Mutational analysis of a nanobody designed against a bacterial DUF4160 protein

The target was a bacterial DUF4160 domain-containing protein, or possibly one domain of it, with the sequence: MPVLCRFYGIVIRMYFQQAEHNPSHIHALYDEEMAAINIRTGEIIEGHLPPKALAMVREWIGIHRNDLLNIWKTQEFRALSPLE

The starting binder was a nanobody (VHH) of 119 residues, with the sequence: QVQLQESGGGLVQSGGSLRLSCAASRNISILVWIGWYRQAPGNQRELVASILDEGATKYVDSVKGRFTISRDIAENTVYLQMNSLNPEDTAVYYCKGIEVLGVGILHYWGKGTQVTVSS

Folding the sequences together gives this model.
Amino acid sequence: MPVLCRFYGIVIRMYFQQAEHNPSHIHALYDEEMAAINIRTGEIIEGHLPPKALAMVREWIGIHRNDLLNIWKTQEFRALSPLE
Amino acid sequence: QVQLQESGGGLVQSGGSLRLSCAASRNISILVWIGWYRQAPGNQRELVASILDEGATKYVDSVKGRFTISRDIAENTVYLQMNSLNPEDTAVYYCKGIEVLGVGILHYWGKGTQVTVSS
């Protein structure tokens, strides 16, 4: 599962292409907490993150949304810049 | 579904060492995150050490330099090497694993193993 970015103790990952009808998503891990988060809406699909970590992940997604959607579509994984 | 079974607990003198094992019923490479927790009587369960599938580790400050988490994919086992033990390390130790399936996040817990450190 490729790592797209790390920042403030958060690890952002994306799964390889899925044949199923799952929405475009990333997984964010902070300590032992993990959430699957919708790229388009920023909403949690499954799991949990502490409120501050979730806010940072949502901000990061907003900055990179178009790149994330392109990576999801093409499956050509590459690292993205961390949240500043 | 993954089943986790801890072993290696017991009674040890202060300053001693123990190695805990967490054996998995399936290939541990499917677990993206594996952690050791402990719970002393009257306390909340706390995360002690964790390891990612890519090898990055984290430790709580009270065990840094004394405890080492590692894994052996060939043996389907995660270890916690505990050195320089003191009575405050007395607890039931639990292994936890996380598996990701699509959007799904699956959590697996072992049943625990008792570690008792005598002064």

The site spanned several strands of the target and their adjoining loops. It offered positive charge at Arg6 and Arg13, negative charge at Asp31, Glu32 and Glu46, and packing surfaces at Tyr15, His25, His27, Leu29, Met34 and Ile45. The nanobody met it mainly through its three complementarity-determining regions, CDR1, CDR2 and CDR3. Numbering ran sequentially along each chain and followed no antibody scheme.

All structures and effects on binding were computed with a model, and none was measured. Each round mutated the current lead, meaning the best design so far, and was compared with it.

Round 1 changed glycine 104 to glutamate in CDR3, where the glycine had only grazed the target's Glu46. With this mutation, the complex was predicted to hold about as well as before, and the starting design remained the current lead. The glutamate also made only marginal contact with Glu46, which suggested that the like charges could keep out of each other's way.

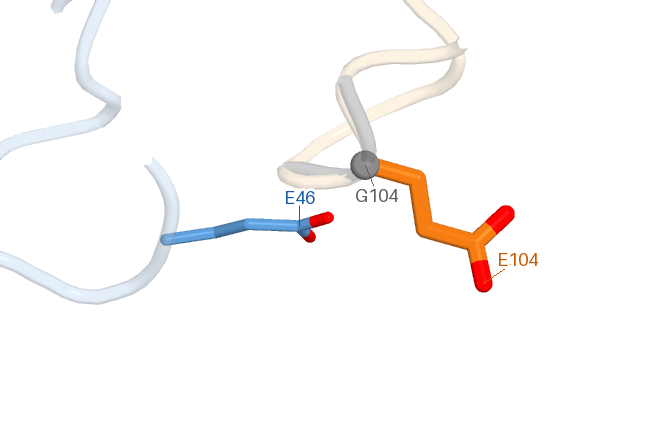
Glycine 104 to glutamate beside target Glu46, with the old residue in gray, the new side chain in orange and the target residue in blue. Throughout, dashed lines are the polar contacts of just the one model drawn; the text follows the consensus of the predictions, so the two can differ.

Round 2 changed valine 103 to glycine in CDR3. The valine had rested against the target's Asn22, His25 and Ile45. On computational assessment, the mutation seemed to hurt binding severely, and it was discarded. The binder could not be placed reliably, so no new contacts could be read. Removing the side chain may have both sacrificed packing and loosened the loop, which now held three consecutive glycines.

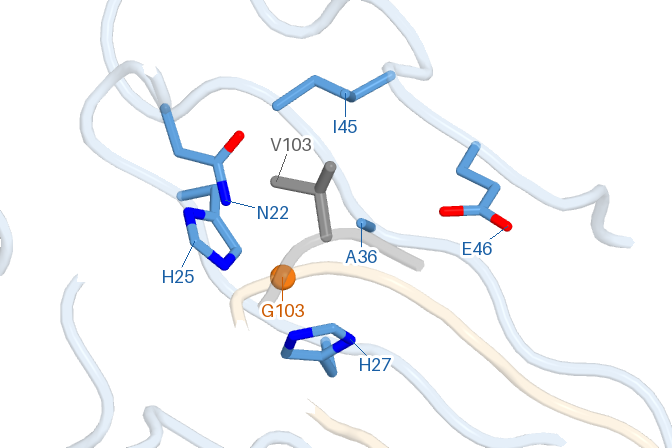
Valine 103 to glycine, with target Asn22, His25, His27 and Ile45.

Round 3 changed leucine 52 to phenylalanine in CDR2, where the leucine had lightly brushed the target's Arg6, Arg13 and Leu29. Were the binder to adopt this mutation, the model indicated, it would lose binding strength, so leucine was retained. The ring lay against the target's Val11 and Leu29. This added packing did not explain the decline, although a rigid ring may have fitted less comfortably than leucine.

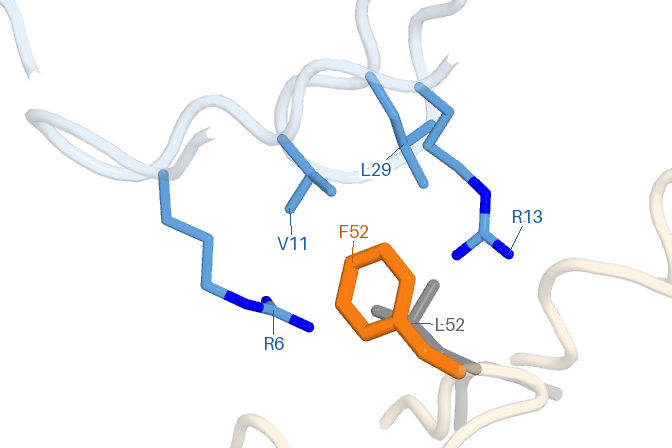
Leucine 52 to phenylalanine, with target Arg6, Val11, Arg13 and Leu29.

Round 4 changed valine 103 to serine, again replacing the side chain that met the target's Asn22, His25 and Ile45. Placed in the current lead, the mutation seemed inconsequential for predicted binding and was not kept. Serine no longer packed against Asn22 but still met His25 and Ile45. Set beside the glycine result, this implied that even a small polar side chain could suffice here.

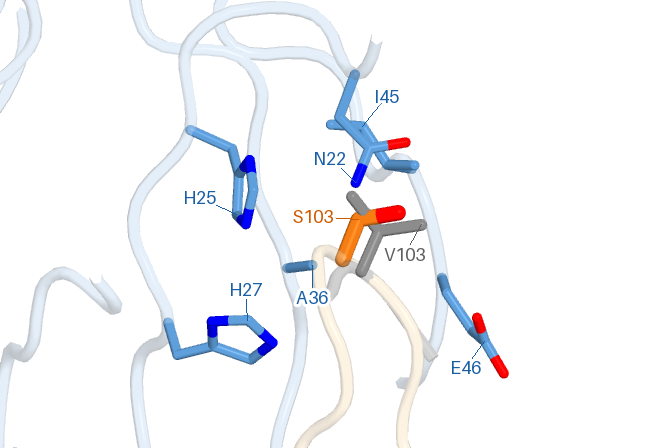
Valine 103 to serine, with target Asn22, His25, His27 and Ile45.

Round 5 combined aspartate 53 to serine in CDR2 with glycine 102 to glutamine in CDR3. The aspartate had formed a salt bridge with the target's Arg13, while the glycine had skimmed the target's Tyr15, Asn22, His25 and His27. Much weaker binding was computed for the pair, which was dropped. No dependable arrangement of the complex emerged. Loss of the charge pair or crowding at the glycine position could each have been responsible.

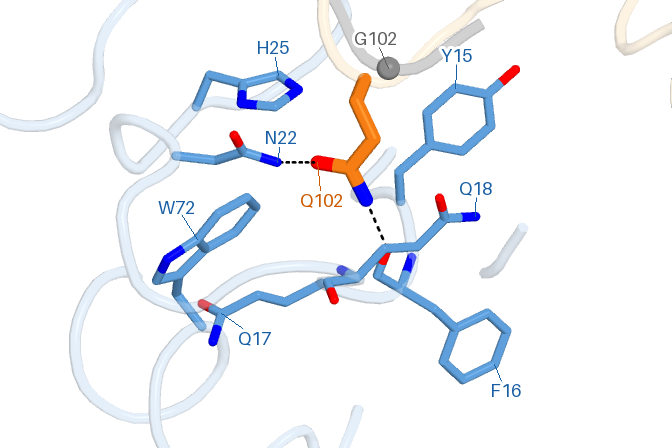
Glycine 102 to glutamine, with target Tyr15, Gln18, Asn22 and His25.

Round 6 paired glutamate 54 to glutamine in CDR2 with valine 103 to glutamine. The glutamate had made salt bridges to the target's Arg6 and Arg13, and the valine had contacted its Asn22, His25 and Ile45. Owing to these mutations, the modelled complex weakened, and neither was kept. The binder's Gln54 made a hydrogen bond to Arg13, and its Gln103 still lay against His25 and Ile45. Reduced charge attraction was one possible cause, but it could not be separated from the longer side chain at position 103.

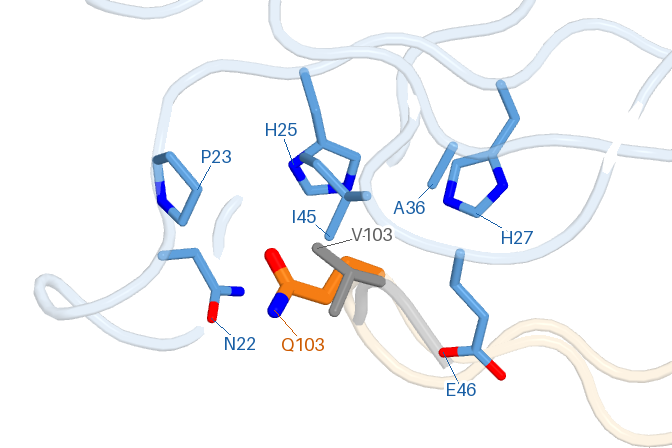
Valine 103 to glutamine, with target Asn22, Pro23, His25 and Ile45.

Round 7 changed isoleucine 98 to methionine in CDR3, where the isoleucine had leaned on the target's Met34. In the calculation, the mutation appeared to help binding, and this variant became the current lead. Methionine had the same partner, so the contacts alone did not account for the gain. Its flexible, unbranched side chain may have settled more closely against Met34.

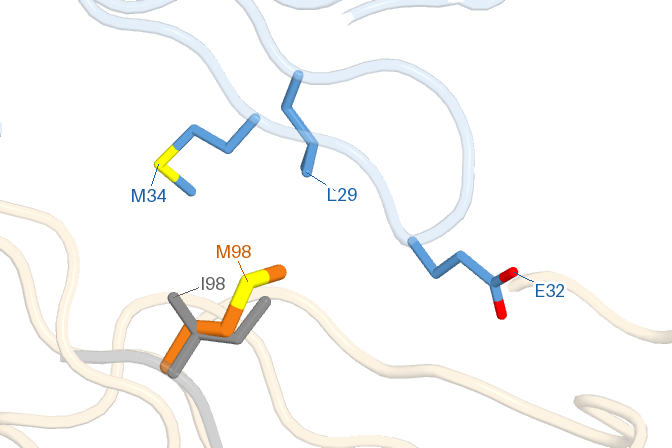
Isoleucine 98 to methionine, with target Leu29, Glu32 and Met34.

Round 8 changed valine 103 to isoleucine, enlarging the residue that sat against the target's Asn22, His25 and Ile45. Were the binder to take this on, the expected result would be essentially unchanged binding, so valine stayed. Isoleucine kept those partners, reached the target's Pro23 and made a backbone hydrogen bond to its His27. However, the binder's Gly102 lost a backbone hydrogen bond to target His25, and the gains and loss may have cancelled.

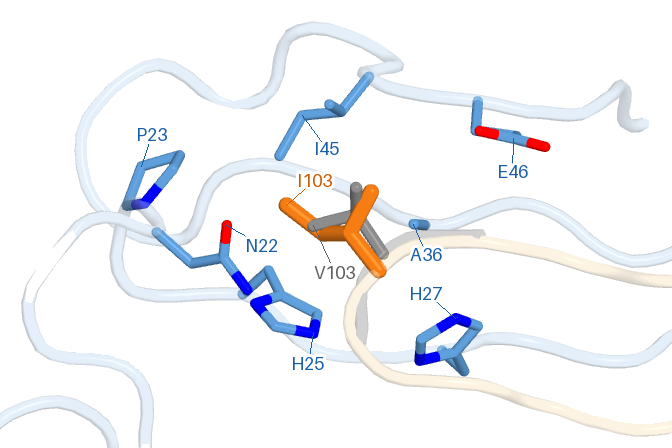
Valine 103 to isoleucine, with target Asn22, Pro23, His25, His27 and Ile45.

Round 9 changed isoleucine 105 to serine in CDR3. The isoleucine had covered the target's His27, Met34 and Ala35. In the current lead, this mutation appeared unfavorable to predicted binding and was rejected. Serine only brushed Met34, and the bond from binder Gly102 to target His25 disappeared, although binder Val103 gained contact with target Ala36. Serine was probably too small and polar to cover this largely nonpolar patch.

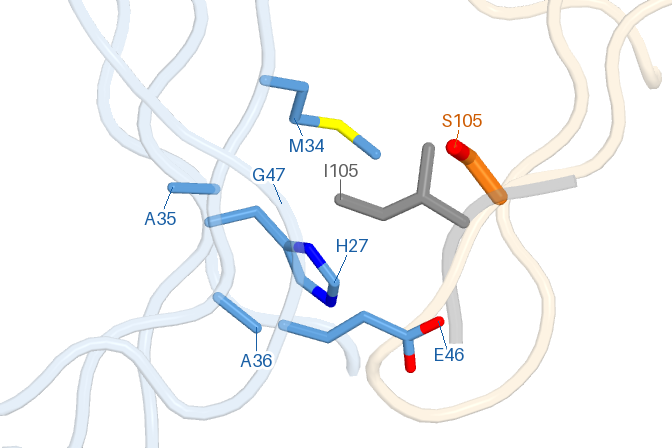
Isoleucine 105 to serine, with target His27, Met34, Ala35 and Ala36.

Round 10 combined valine 100 to phenylalanine with isoleucine 105 to arginine, both in CDR3. The two original residues had shared the target's His27 and Met34, with the valine also reaching its Met1 and Tyr15 and the isoleucine its Ala35. The computation gave far weaker binding, and the pair was set aside. The binder's position was too uncertain to assign contacts. Two larger side chains, one of them charged, may have overfilled the shared surface.

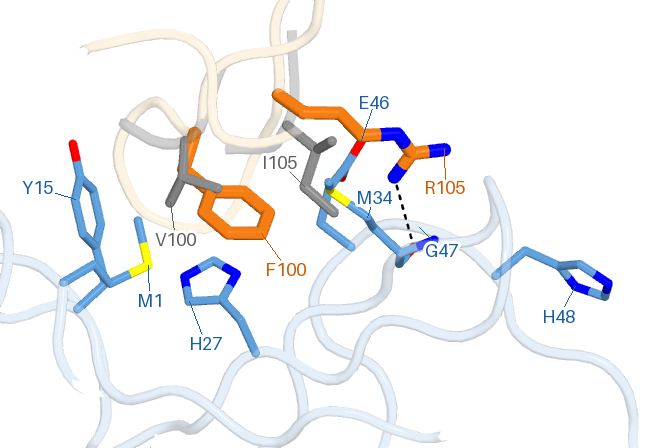
Valine 100 to phenylalanine and isoleucine 105 to arginine, with target Met1, Tyr15, His27, Met34 and Glu46.

Round 11 paired glutamate 54 to methionine with leucine 101 to arginine, the latter in CDR3. In the current lead, the glutamate had formed a salt bridge with the target's Arg6, and the leucine had grazed its Tyr15. With both mutations, the predicted complex stayed about as stable as before, and neither was adopted. Methionine lay against the target's Val3 and Arg13, while the new arginine found no consistent partner. Packing may have compensated for the lost salt bridge.

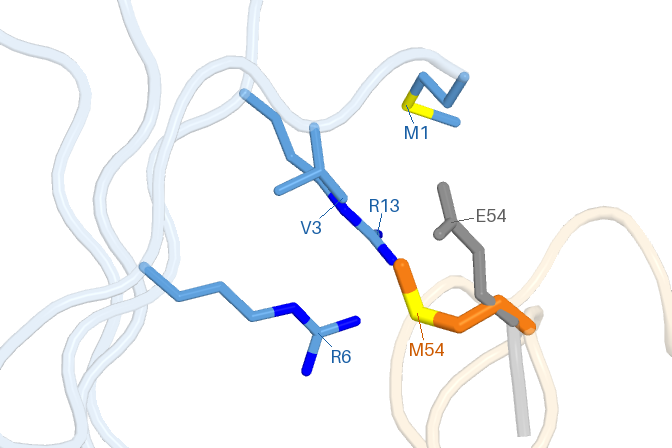
Glutamate 54 to methionine, with target Met1, Val3, Arg6 and Arg13.

Round 12 joined lysine 58 to serine in CDR2 with isoleucine 105 to threonine. The lysine had made a salt bridge to the target's Asp31, and the isoleucine had rested on its His27, Met34 and Ala35. As modelled, the pair seemed to hurt binding greatly and was discarded. Serine had no lasting contact, threonine scarcely reached the target's Met34 and Glu46, and binder Gly102 lost its bond to target His25. Reduced packing at position 105 probably contributed, as in round 9, though the missing salt bridge may also have mattered.

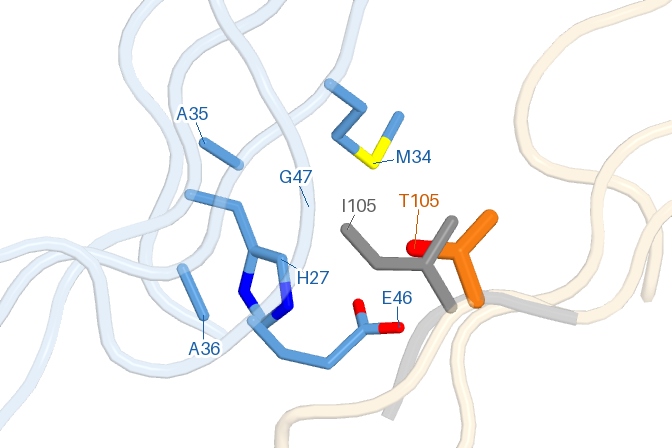
Isoleucine 105 to threonine, with target His27, Met34, Ala35 and Glu46.

Round 13 changed methionine 98 to lysine, replacing a side chain that lay against the target's Met34. Were the binder to carry this mutation, the predicted result would be a large loss of binding, so methionine was retained. Lysine gave up that packing and formed a hydrogen bond to the backbone of the target's Glu32. Since both residues are long and flexible, the position appeared to depend on nonpolar character.

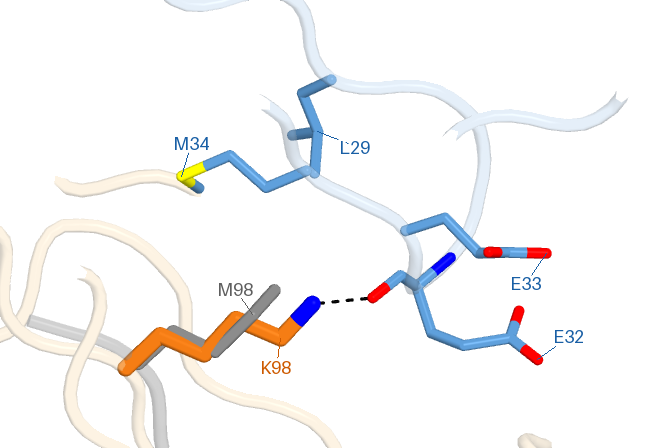
Methionine 98 to lysine, with target Leu29, Glu32, Glu33 and Met34.

Round 14 changed lysine 58 to histidine, at the salt bridge with the target's Asp31. Introduced into the current lead, it seemed to matter little for computed binding and was not carried forward. Histidine made only glancing contact with Asp31. The salt bridge thus looked dispensable, perhaps because competition from water left it little net value.

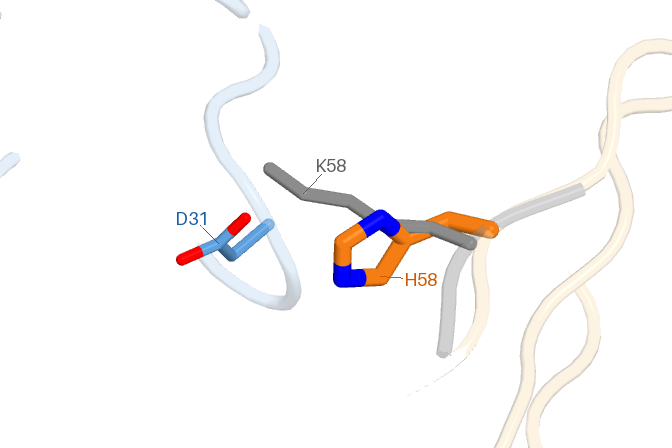
Lysine 58 to histidine, with target Asp31.

Round 15 combined glutamate 99 to glutamine with glycine 104 to leucine, both in CDR3. The glutamate had had no stable target contact, and the glycine had skimmed the target's His27 and Glu46. Tighter binding was computed for the pair, and both joined Met98 in the current lead. The new residues touched the target much as the old ones had, but the binder's Ile105 now also packed against Glu46. Replacing glycine may have steadied the loop, or removing a negative charge may have eased the approach to acidic target residues. Neither mutation was tested alone.

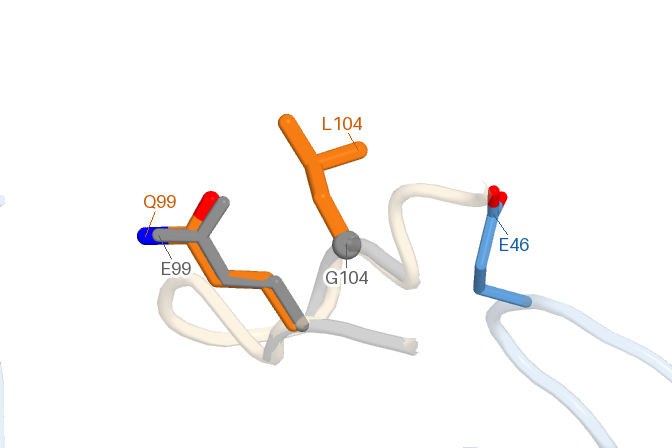
Glycine 104 to leucine and glutamate 99 to glutamine, with target Glu46.

Round 16 paired leucine 52 to lysine with leucine 101 to asparagine. In the current lead, Leu52 had rested on the target's Leu29, while Leu101 had lacked a steady partner. Owing to these mutations, the modelled complex weakened sharply, and both were dropped. Lysine still met Leu29, asparagine remained unengaged, and binder Glu54 regained a salt bridge with target Arg13, so the contacts did not explain the loss. A positive charge near the target's Arg6 and Arg13 was a plausible cost, though an effect of the asparagine could not be excluded.

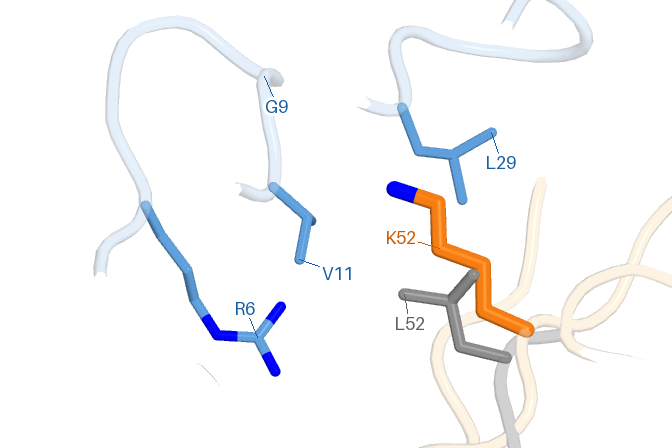
Leucine 52 to lysine, with target Arg6, Gly9, Val11 and Leu29.

Round 17 changed isoleucine 105 to serine in the updated lead, where the isoleucine had contacted the target's His27, Met34, Ala35 and Glu46. By prediction, the mutation seemed to hurt binding severely, and it was rejected. Serine formed backbone and side-chain hydrogen bonds to Glu46, and the binder's Leu104 gained packing against the same residue. These additions apparently could not replace the lost nonpolar coverage.

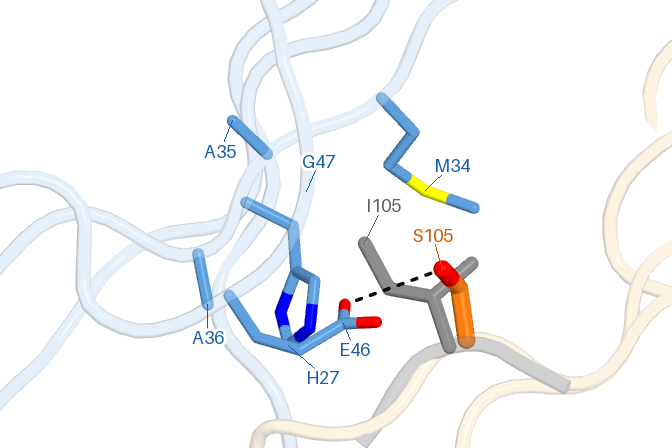
Isoleucine 105 to serine, with target His27, Met34, Ala35 and Glu46.

The best design overall came from round 15 and carried isoleucine 98 to methionine, glutamate 99 to glutamine and glycine 104 to leucine. It was predicted to bind far better than the starting nanobody, with moderate confidence in the modelled interface. Its sequence was: QVQLQESGGGLVQSGGSLRLSCAASRNISILVWIGWYRQAPGNQRELVASILDEGATKYVDSVKGRFTISRDIAENTVYLQMNSLNPEDTAVYYCKGMQVLGVLILHYWGKGTQVTVSS

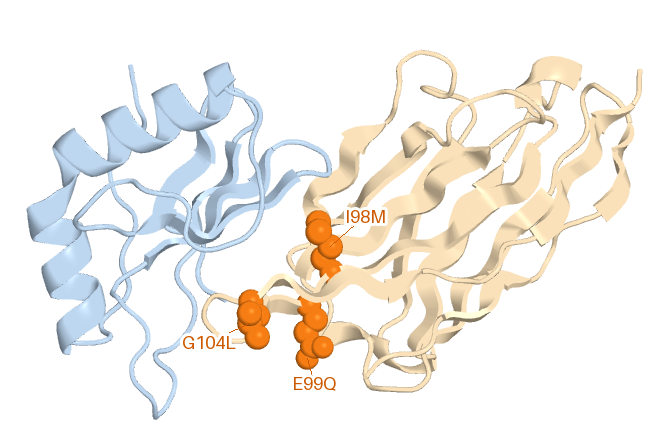
The whole final complex, with the target in pale blue, the binder in pale orange and the side chains of binder Met98, Gln99 and Leu104 as orange spheres.

Taken together, the predictions favored a binder that covered the target's His27, Met34 and Ala35 with nonpolar CDR3 side chains. The clearest preferences were isoleucine at position 105 and methionine at 98, with the binder's Val100 lying nearby on target Tyr15 and His27. Position 103 needed a side chain against target His25 and Ile45, but valine, isoleucine and serine served about equally. Glutamine at 99 and leucine at 104 were favored as a pair.

Around this core, the best design kept Trp33 of CDR1 and Leu52 on target Leu29, framework Leu47 on target Glu32, and acidic residues at 53 and 54 facing the target's arginines. Positions 33 and 47 were never varied, and the salt bridges at 54 and 58 appeared replaceable. The predictions argued against small polar residues at 105, lysine at 98, glycine at 103 and phenylalanine at 52. Less certainly, because the evidence came from paired mutations, they also discouraged added bulk at 100 or 102, positive charge at 52 or 105, and loss of the aspartate at 53.